# Side-chain substitutions in a nanobody against a PEGA domain protein

The site on this PEGA domain-containing protein, from a marine sediment metagenome, mixes leucines with polar and charged residues across β-strands and neighboring loops. A binder must cover the nonpolar patches without stranding polar groups away from water. All structures and binding outcomes here are computed, not measured.

Target: MPVTTTKIVPFLEKAELSVNTTPVKGDVAIDGKRWGKAPLLGQFAAGSYEISFGAVEGYDSPGPERVTLRAGVLIGVTAEYKGAEERRLRVRYA

Starting nanobody: QVQLQESGGGLVQPGGSLRLSCTASESDDDLLAMGWYRQISGKERELVARINLPMGTTDYSDSVKGRFTITRDNTKNTVYLQMNSLKRGDTAVYYCNAYYWEGTDLEEIWGQGTQVTVSS

Backbone model:
């Protein structure tokens, strides 16, 4: 199952977001606009944002996540891609 | 785990220059940012300079803009802080700092600190 974790790390007066993906590196979009290939680090105005993830061959993409960014905080988000074969095995056992 | 190796620092007269270096240990982890904070005696640690490694953008505190420059060595996990036109107010312990992803964990690590003293 996709896993999103958040870590708060004190930093400057601006809001920061880092997005990573595992076990493969996916493309990341913020509010529908492509940002780049993970891992990424960027500064943002405080506010609410939707993080979404592009397809990677052989994997099921994690679903979108909403994050709220605050000035002076670095938030880290990790999303997990599941291998298509691994997903089929999990369904078989459930 | 990433470890930081710092070098540089020392005693310099006002108007002088120093260069600090910081090397992150080799690892499979993804480095996100490296930079320098300083702690002036009796004060809280403050940002000096920082480089966003994926994007190459830099941030500087207002007190050092135009005097300090952070650069990276593209072939190594090393950053340099060139400190020009040093003032007595720059006297501090300078700490290298890095952020990196270790699997699903966002980690922060600090160097041991390097003393810079600006005095005649």
């Amino acid at each position: 199952m996709p896993v999103t974790t958040t870590k708060i790390v004190p930093f400057l007066e601006k809001a920061e977001l880092s997005v990573n993906t595992t076990p493969v590196k996916g493309d990341v979009a913020i509010d529908g606009k492509r940002w780049g290939k993970a891992p990424l680090l960027g500064q943002f105005a405080a506010g609410s944002y939707e993080i979404s993830f592009g397809a990677v061959e052989g994997y099921d993409s994690p679903g979108p996540e909403r994050v709220t960014l605050r000035a002076g905080v670095l938030i880290g988000v990790t999303a997990e891609y599941k291998g298509a074969e691994e997903r089929r095995l999990r369904v078989r056992y459930a | 785990q990433v470890q930081l190796q710092e070098s540089g620092g020392g005693l310099v007269q006002p108007g002088g220059s120093l260069r600090l270096s910081c090397t992150a240990s080799e690892s499979d982890d993804d480095l996100l940012a490296m930079g320098w904070y300083r702690q002036i005696s009796g004060k809280e640690r403050e940002l000096v300079a920082r480089i966003n490694l994926p994007m190459g953008t830099t941030d500087y505190s207002d007190s050092v803009k135009g005097r300090f420059t952070i650069t990276r060595d593209n072939t190594k996990n090393t950053v340099y802080l060139q400190m020009n036109s040093l003032k007595r107010g720059d006297t501090a312990v300078y700490y290298c700092n890095a952020y990196y992803w270790e699997g699903t964990d966002l980690e922060e690590i600090w160097g041991q600190g390097t003393q810079v003293t600006v005095s005649s």

Positions are numbered sequentially along each chain. Every substitution is in the nanobody, whose binding loops are CDR1, CDR2 and CDR3. Each mutant is compared with the parent sequence, the best design up to that point.

## 1. Arg50→Asn + Glu108→Ser

Arg50→Asn + Glu108→Ser is predicted to weaken binding. In CDR2, Arg50 forms a salt bridge with target Glu16, while CDR3's Glu108 only grazes target Lys7. Neither replacement holds a contact, and the hydrogen bonds from Asp59 to target Gln43 and from the Thr104 backbone to target Thr78 disappear. The lost charge pair is a plausible cause.

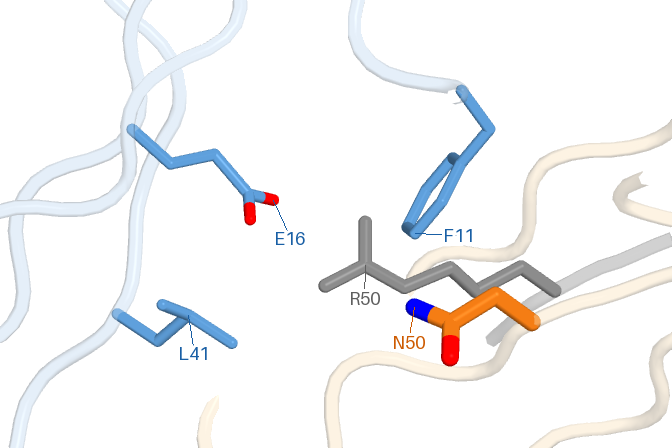
Arg50→Asn near target Phe11, Glu16 and Leu41, with the old side chain gray, the new one orange and target residues blue. Here and below, any dashes link polar atoms that lie close in one sampled model; a bond that most other predictions lack is treated as absent in the text.

## 2. Leu32→Lys + Arg50→Asn

With Leu32→Lys + Arg50→Asn, the nanobody is predicted to bind far worse, and no reliable complex emerges. Leu32 in CDR1 lightly touches target Ser18, Pro39, Leu40 and Leu41. Lysine would bring charge to this mostly nonpolar patch, perhaps compounding the loss of the salt bridge.

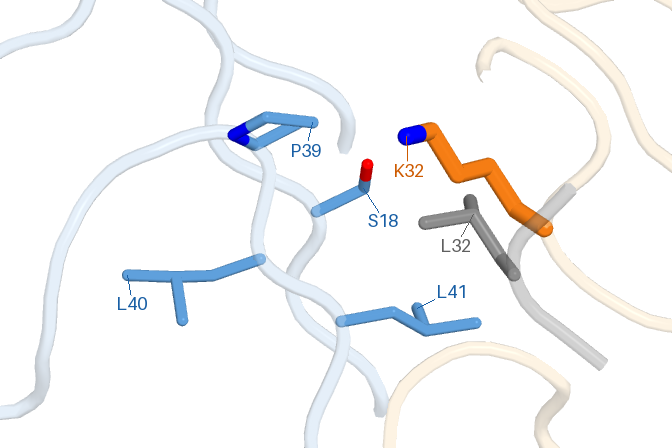
Leu32→Lys beside target Ser18, Pro39, Leu40 and Leu41.

## 3. Pro54→Ser + Glu108→Pro

Pro54→Ser + Glu108→Pro is computed to be unfavorable. CDR2 position 54 still just brushes target Pro39. Pro108 now rests against target Lys7, Leu32 gains target Leu41, and Trp101 gains target Val19. However, Asp30 leaves target Pro39, and target Thr78 loses both Trp101 packing and the Thr104 hydrogen bond, suggesting that CDR3 shifts.

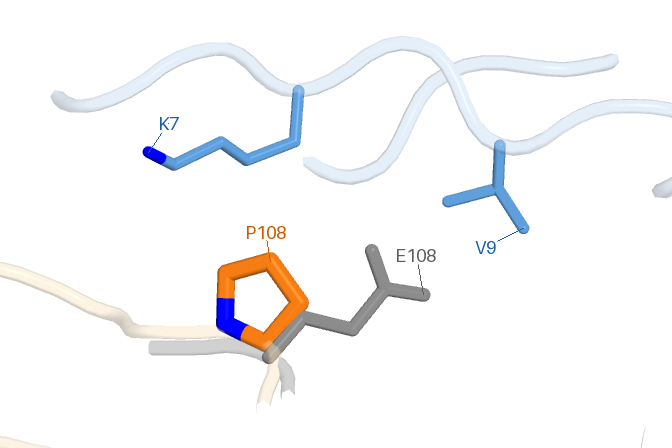
Glu108→Pro with target Lys7 and Val9.

## 4. Asn52→Thr + Tyr99→Leu

Predicted binding is essentially unchanged by Asn52→Thr + Tyr99→Leu, so the parent sequence stays. In CDR2, Asn52 packs against target Leu41 and hydrogen-bonds to its backbone, whereas threonine hardly reaches it. In CDR3, Leu99 keeps tyrosine's contact with target Leu74 but not target Val9. These losses appear tolerable.

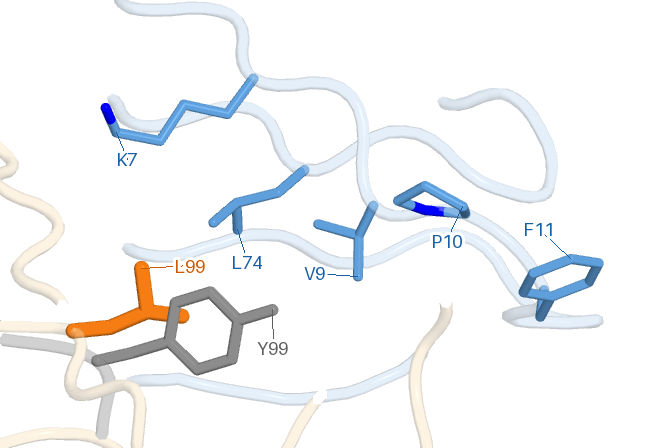
Tyr99→Leu among target Lys7, Val9, Pro10, Phe11 and Leu74.

## 5. Asp30→Ser + Leu106→Tyr

Asp30→Ser + Leu106→Tyr is predicted to weaken binding sharply, leaving no dependable binding mode. Asp30 in CDR1 pairs with target Lys25 and lies against target Pro39. Leu106 in CDR3 packs against target Lys7 and Leu74, with a backbone hydrogen bond to the lysine. Either the lost charge or tyrosine's bulk could be responsible.

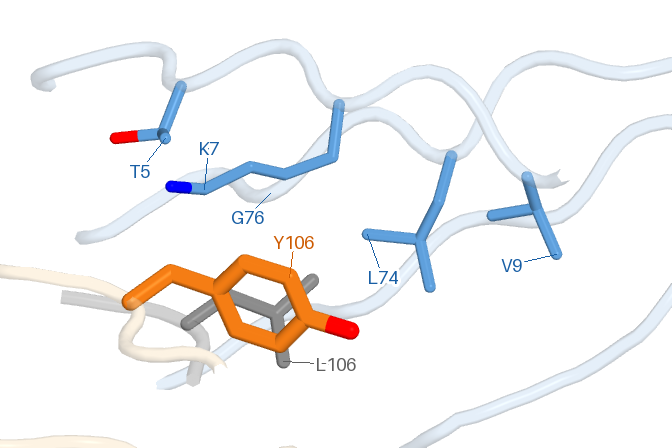
Leu106→Tyr near target Thr5, Lys7, Val9, Leu74 and Gly76.

## 6. Asp59→Gly + Trp101→Arg

The combination Asp59→Gly + Trp101→Arg is computed to be highly unfavorable, and the model cannot place it confidently. Trp101 covers target Ser18, Asn20, Gly76, Val77 and Thr78 and hydrogen-bonds to the serine. Flexible, charged arginine probably substitutes poorly for that flat ring. Glycine removes CDR2's like-charge approach to target Glu16, but also its hydrogen bond to target Gln43.

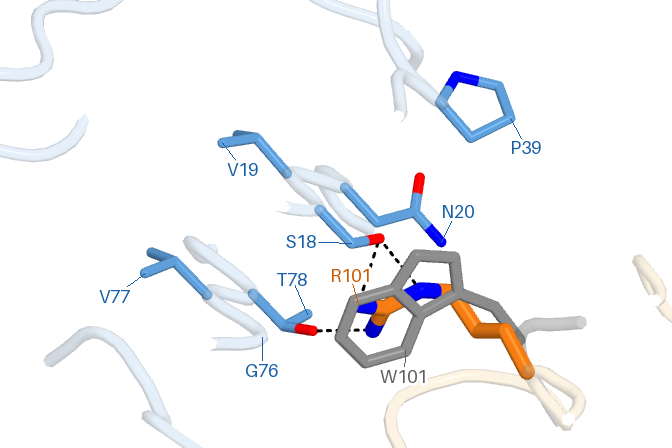
Trp101→Arg over target Ser18, Val19, Asn20, Pro39, Gly76, Val77 and Thr78.

## 7. Arg50→Gln + Met55→Ile

The Arg50→Gln + Met55→Ile mutant is predicted to bind much worse. Neutral Gln50 only skims target Glu16 and Leu41, and CDR2's Ile55 loses methionine's faint contact with that leucine. Leu32 gains packing there, apparently too little to replace the salt bridge.

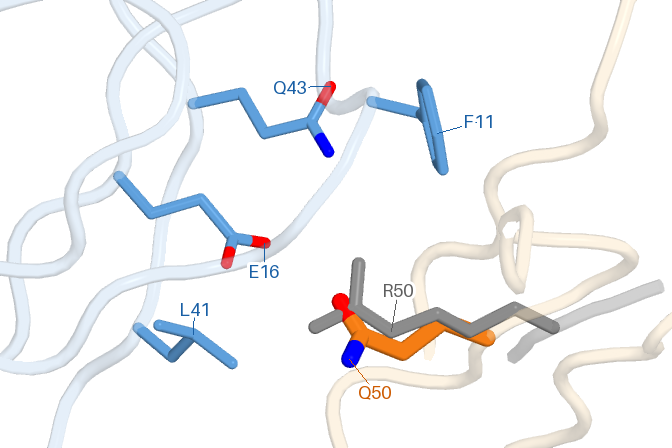
Arg50→Gln near target Phe11, Glu16, Leu41 and Gln43.

## 8. Tyr99→Leu + Leu106→Tyr

Tyr99→Leu + Leu106→Tyr is predicted to weaken binding. Leu99 makes no lasting contact, and Tyr106 retains target Leu74 but loses target Lys7. Thr104 also loses its hydrogen bond, although Asp30 gains one to target Asn20. Since Leu99 is tolerated in mutant 4, the larger residue at 106 is the likelier cause.

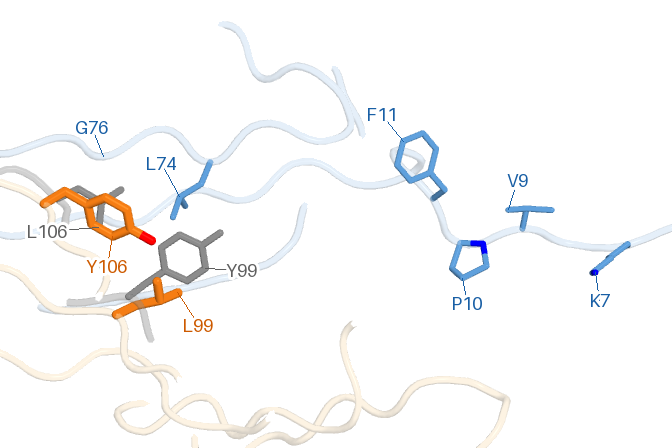
Leu106→Tyr and Tyr99→Leu with target Lys7, Val9, Pro10, Phe11, Leu74 and Gly76.

## 9. Arg50→Glu + Trp101→His

For Arg50→Glu + Trp101→His, the computed effect is strongly unfavorable, with no trustworthy complex. Glu50 would face target Glu16 with the same charge, and histidine would cover less of the strands than tryptophan. The two effects cannot be separated.

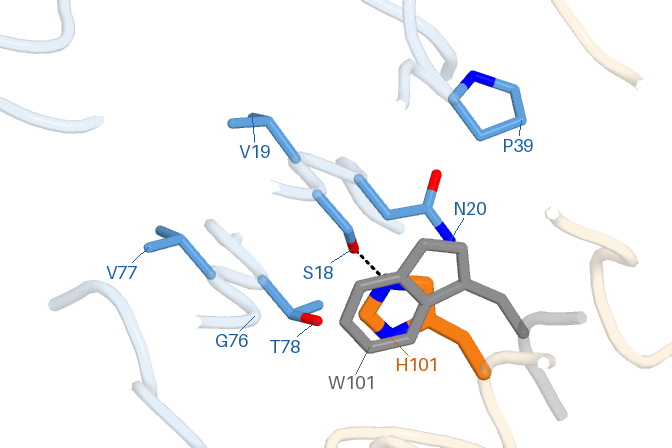
Trp101→His against target Ser18, Val19, Asn20, Pro39, Gly76, Val77 and Thr78.

## 10. Asn52→Ile + Pro54→Ile

Asn52→Ile + Pro54→Ile is predicted to strengthen binding and becomes the parent sequence. Ile52 gives up the hydrogen bond but packs against target Leu41 and Gln43, while Ile54, like proline, merely grazes target Pro39. Leu32 settles onto target Leu41, and the Gly103 backbone in CDR3 hydrogen-bonds to target Asn20. Fuller coverage of the leucine may contribute.

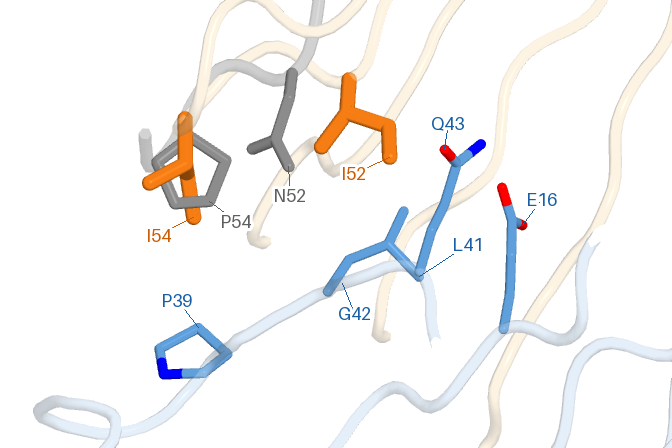
Asn52→Ile and Pro54→Ile near target Glu16, Pro39, Leu41, Gly42 and Gln43.

## 11. Gly103→Ser + Thr104→Asn

With Gly103→Ser + Thr104→Asn, the design is predicted to bind worse. Both CDR3 positions keep their backbone hydrogen bonds, to target Asn20 and Thr78 respectively, and Asn104 still packs against Thr78. The contacts do not explain the decline.

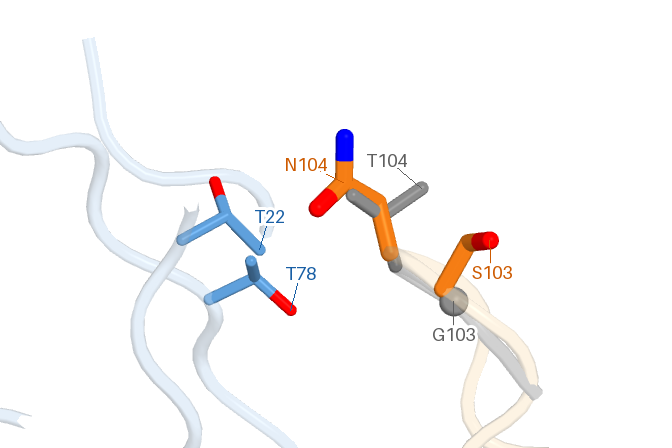
Thr104→Asn and Gly103→Ser beside target Thr22 and Thr78.

## 12. Arg50→Tyr + Leu106→Ile

A large weakening of binding is predicted for Arg50→Tyr + Leu106→Ile, which finds no convincing orientation. Tyrosine cannot form the salt bridge to target Glu16. Leu106 here contacts target Thr5, Lys7 and Leu74, and β-branched isoleucine may fit differently, though the arginine's loss could suffice.

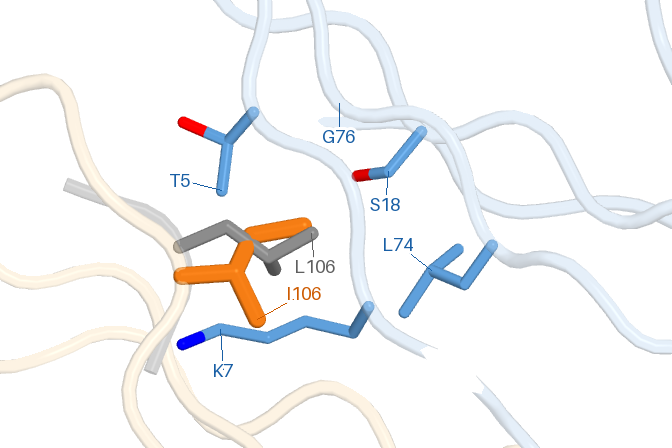
Leu106→Ile among target Thr5, Lys7, Ser18, Leu74 and Gly76.

## 13. Asp30→Asn + Ile52→Asn

Asp30→Asn + Ile52→Asn is computed to be favorable and is carried forward. Restored Asn52 trades packing against target Gln43 for its hydrogen bond to the target Leu41 backbone. Asn30 loses contact with target Pro39. Tyr99 gains a hydrogen bond to the target Ile8 backbone, while Gly103 loses its own to target Asn20. Ile52 is thus dispensable, though the source of the gain is unclear.

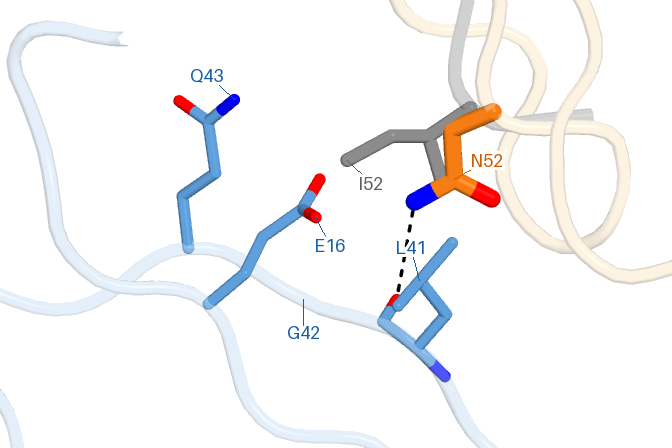
Ile52→Asn near target Glu16, Leu41, Gly42 and Gln43.

## 14. Met55→Phe + Tyr99→Leu

The Met55→Phe + Tyr99→Leu mutant is predicted to bind better and replaces the parent sequence. Where methionine only brushes target Leu41, Phe55 packs against target Trp35 and Leu40. Leu99 gives up target Lys7, Ile8 and Val9 and sits against target Leu41 and Leu74. Leu32 gains target Pro39 and Leu106 gains target Ser18, while Tyr37 loses target Pro10 and Asn52 keeps only its hydrogen bond. The new aromatic contact plausibly helps, but is not tested alone.

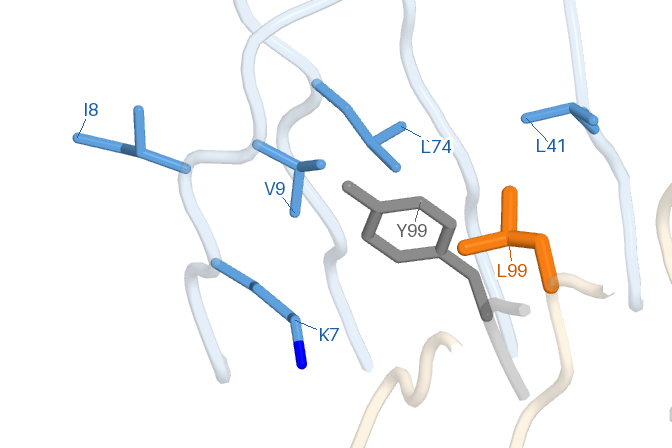
Tyr99→Leu with target Lys7, Ile8, Val9, Leu41 and Leu74.

## 15. Asn52→Glu + Leu106→Asp

Asn52→Glu + Leu106→Asp is computed to be severely unfavorable, with no credible complex. Glutamate lacks asparagine's side-chain donor for the target Leu41 backbone. Aspartate puts a charge where leucine packs against target Lys7, Ser18 and Leu74. Shielding either carboxylate from water is probably costly.

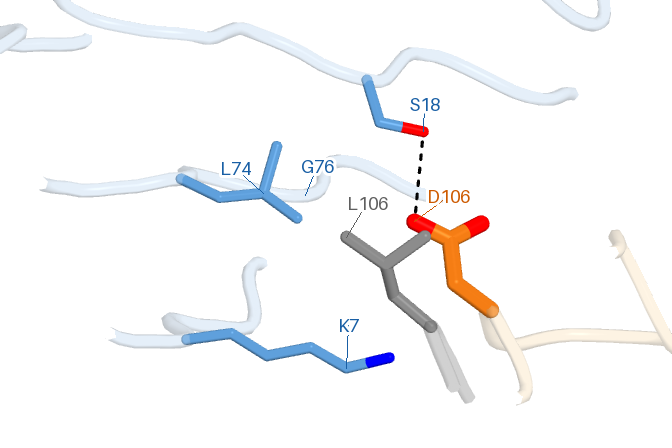
Leu106→Asp beside target Lys7, Ser18, Leu74 and Gly76.

## 16. Asp105→Arg + Glu108→Asn

Asp105→Arg + Glu108→Asn is computed to be about neutral and is not kept. CDR3 position 105 has no stable contact with either charge. Asn108 exchanges a glancing contact with target Lys7 for packing against target Ile8, while Leu106 loses target Ser18. Both substituted positions seem peripheral.

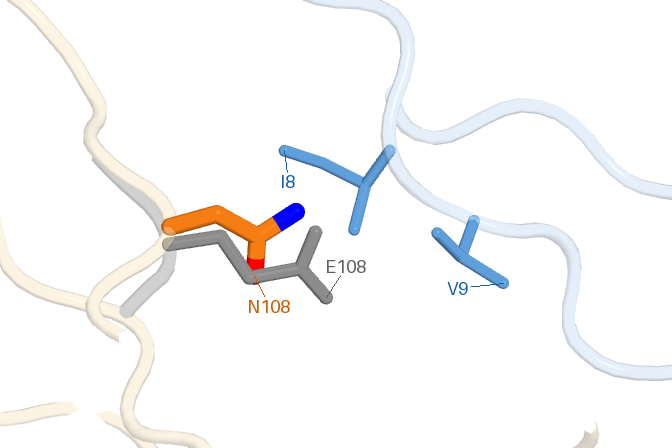
Glu108→Asn near target Ile8 and Val9.

## What the predictions favor

The best design is mutant 14, which carries Asp30→Asn + Pro54→Ile + Met55→Phe + Tyr99→Leu. It is predicted to bind far better than the starting nanobody, through a confidently modelled interface.

Final nanobody: QVQLQESGGGLVQPGGSLRLSCTASESDDNLLAMGWYRQISGKERELVARINLIFGTTDYSDSVKGRFTITRDNTKNTVYLQMNSLKRGDTAVYYCNALYWEGTDLEEIWGQGTQVTVSS

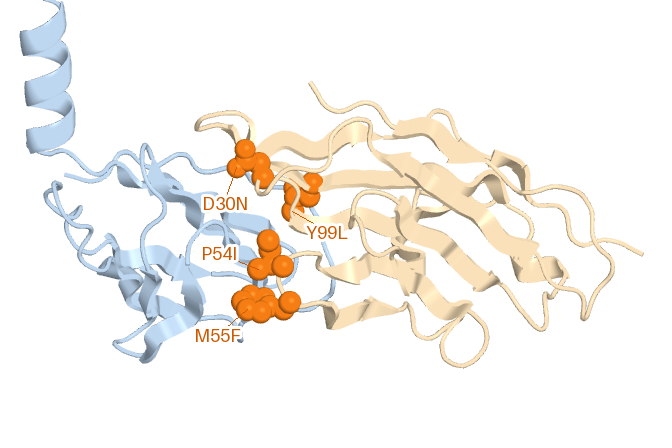
The final complex, with the target pale blue, the nanobody pale orange and side chains that differ from the start as orange spheres.

The predictions favor a positive charge at nanobody position 50 facing target Glu16, a broad aromatic ring at 101 across the strands bearing target Ser18 and Thr78, and leucine at 106 against target Lys7 and Leu74. Every mutant that replaces one of these is predicted to bind worse, although each carries a second substitution.

Around them, the favored design has nonpolar side chains: Phe55 on target Trp35 and Leu40, Leu32 on target Pro39 and Leu41, and Leu99 on target Leu41 and Leu74. Hydrogen bonds link Asn52 to target Leu41, Asp59 to target Gln43, and the backbones of Thr104 and Leu106 to target Thr78 and Lys7. Position 52 also tolerates threonine or isoleucine.

The predictions argue against losing the charge at 50, shrinking the ring at 101, enlarging 106, altering the Gly103–Thr104 pair, or placing charges at 32, 52, 101 or 106.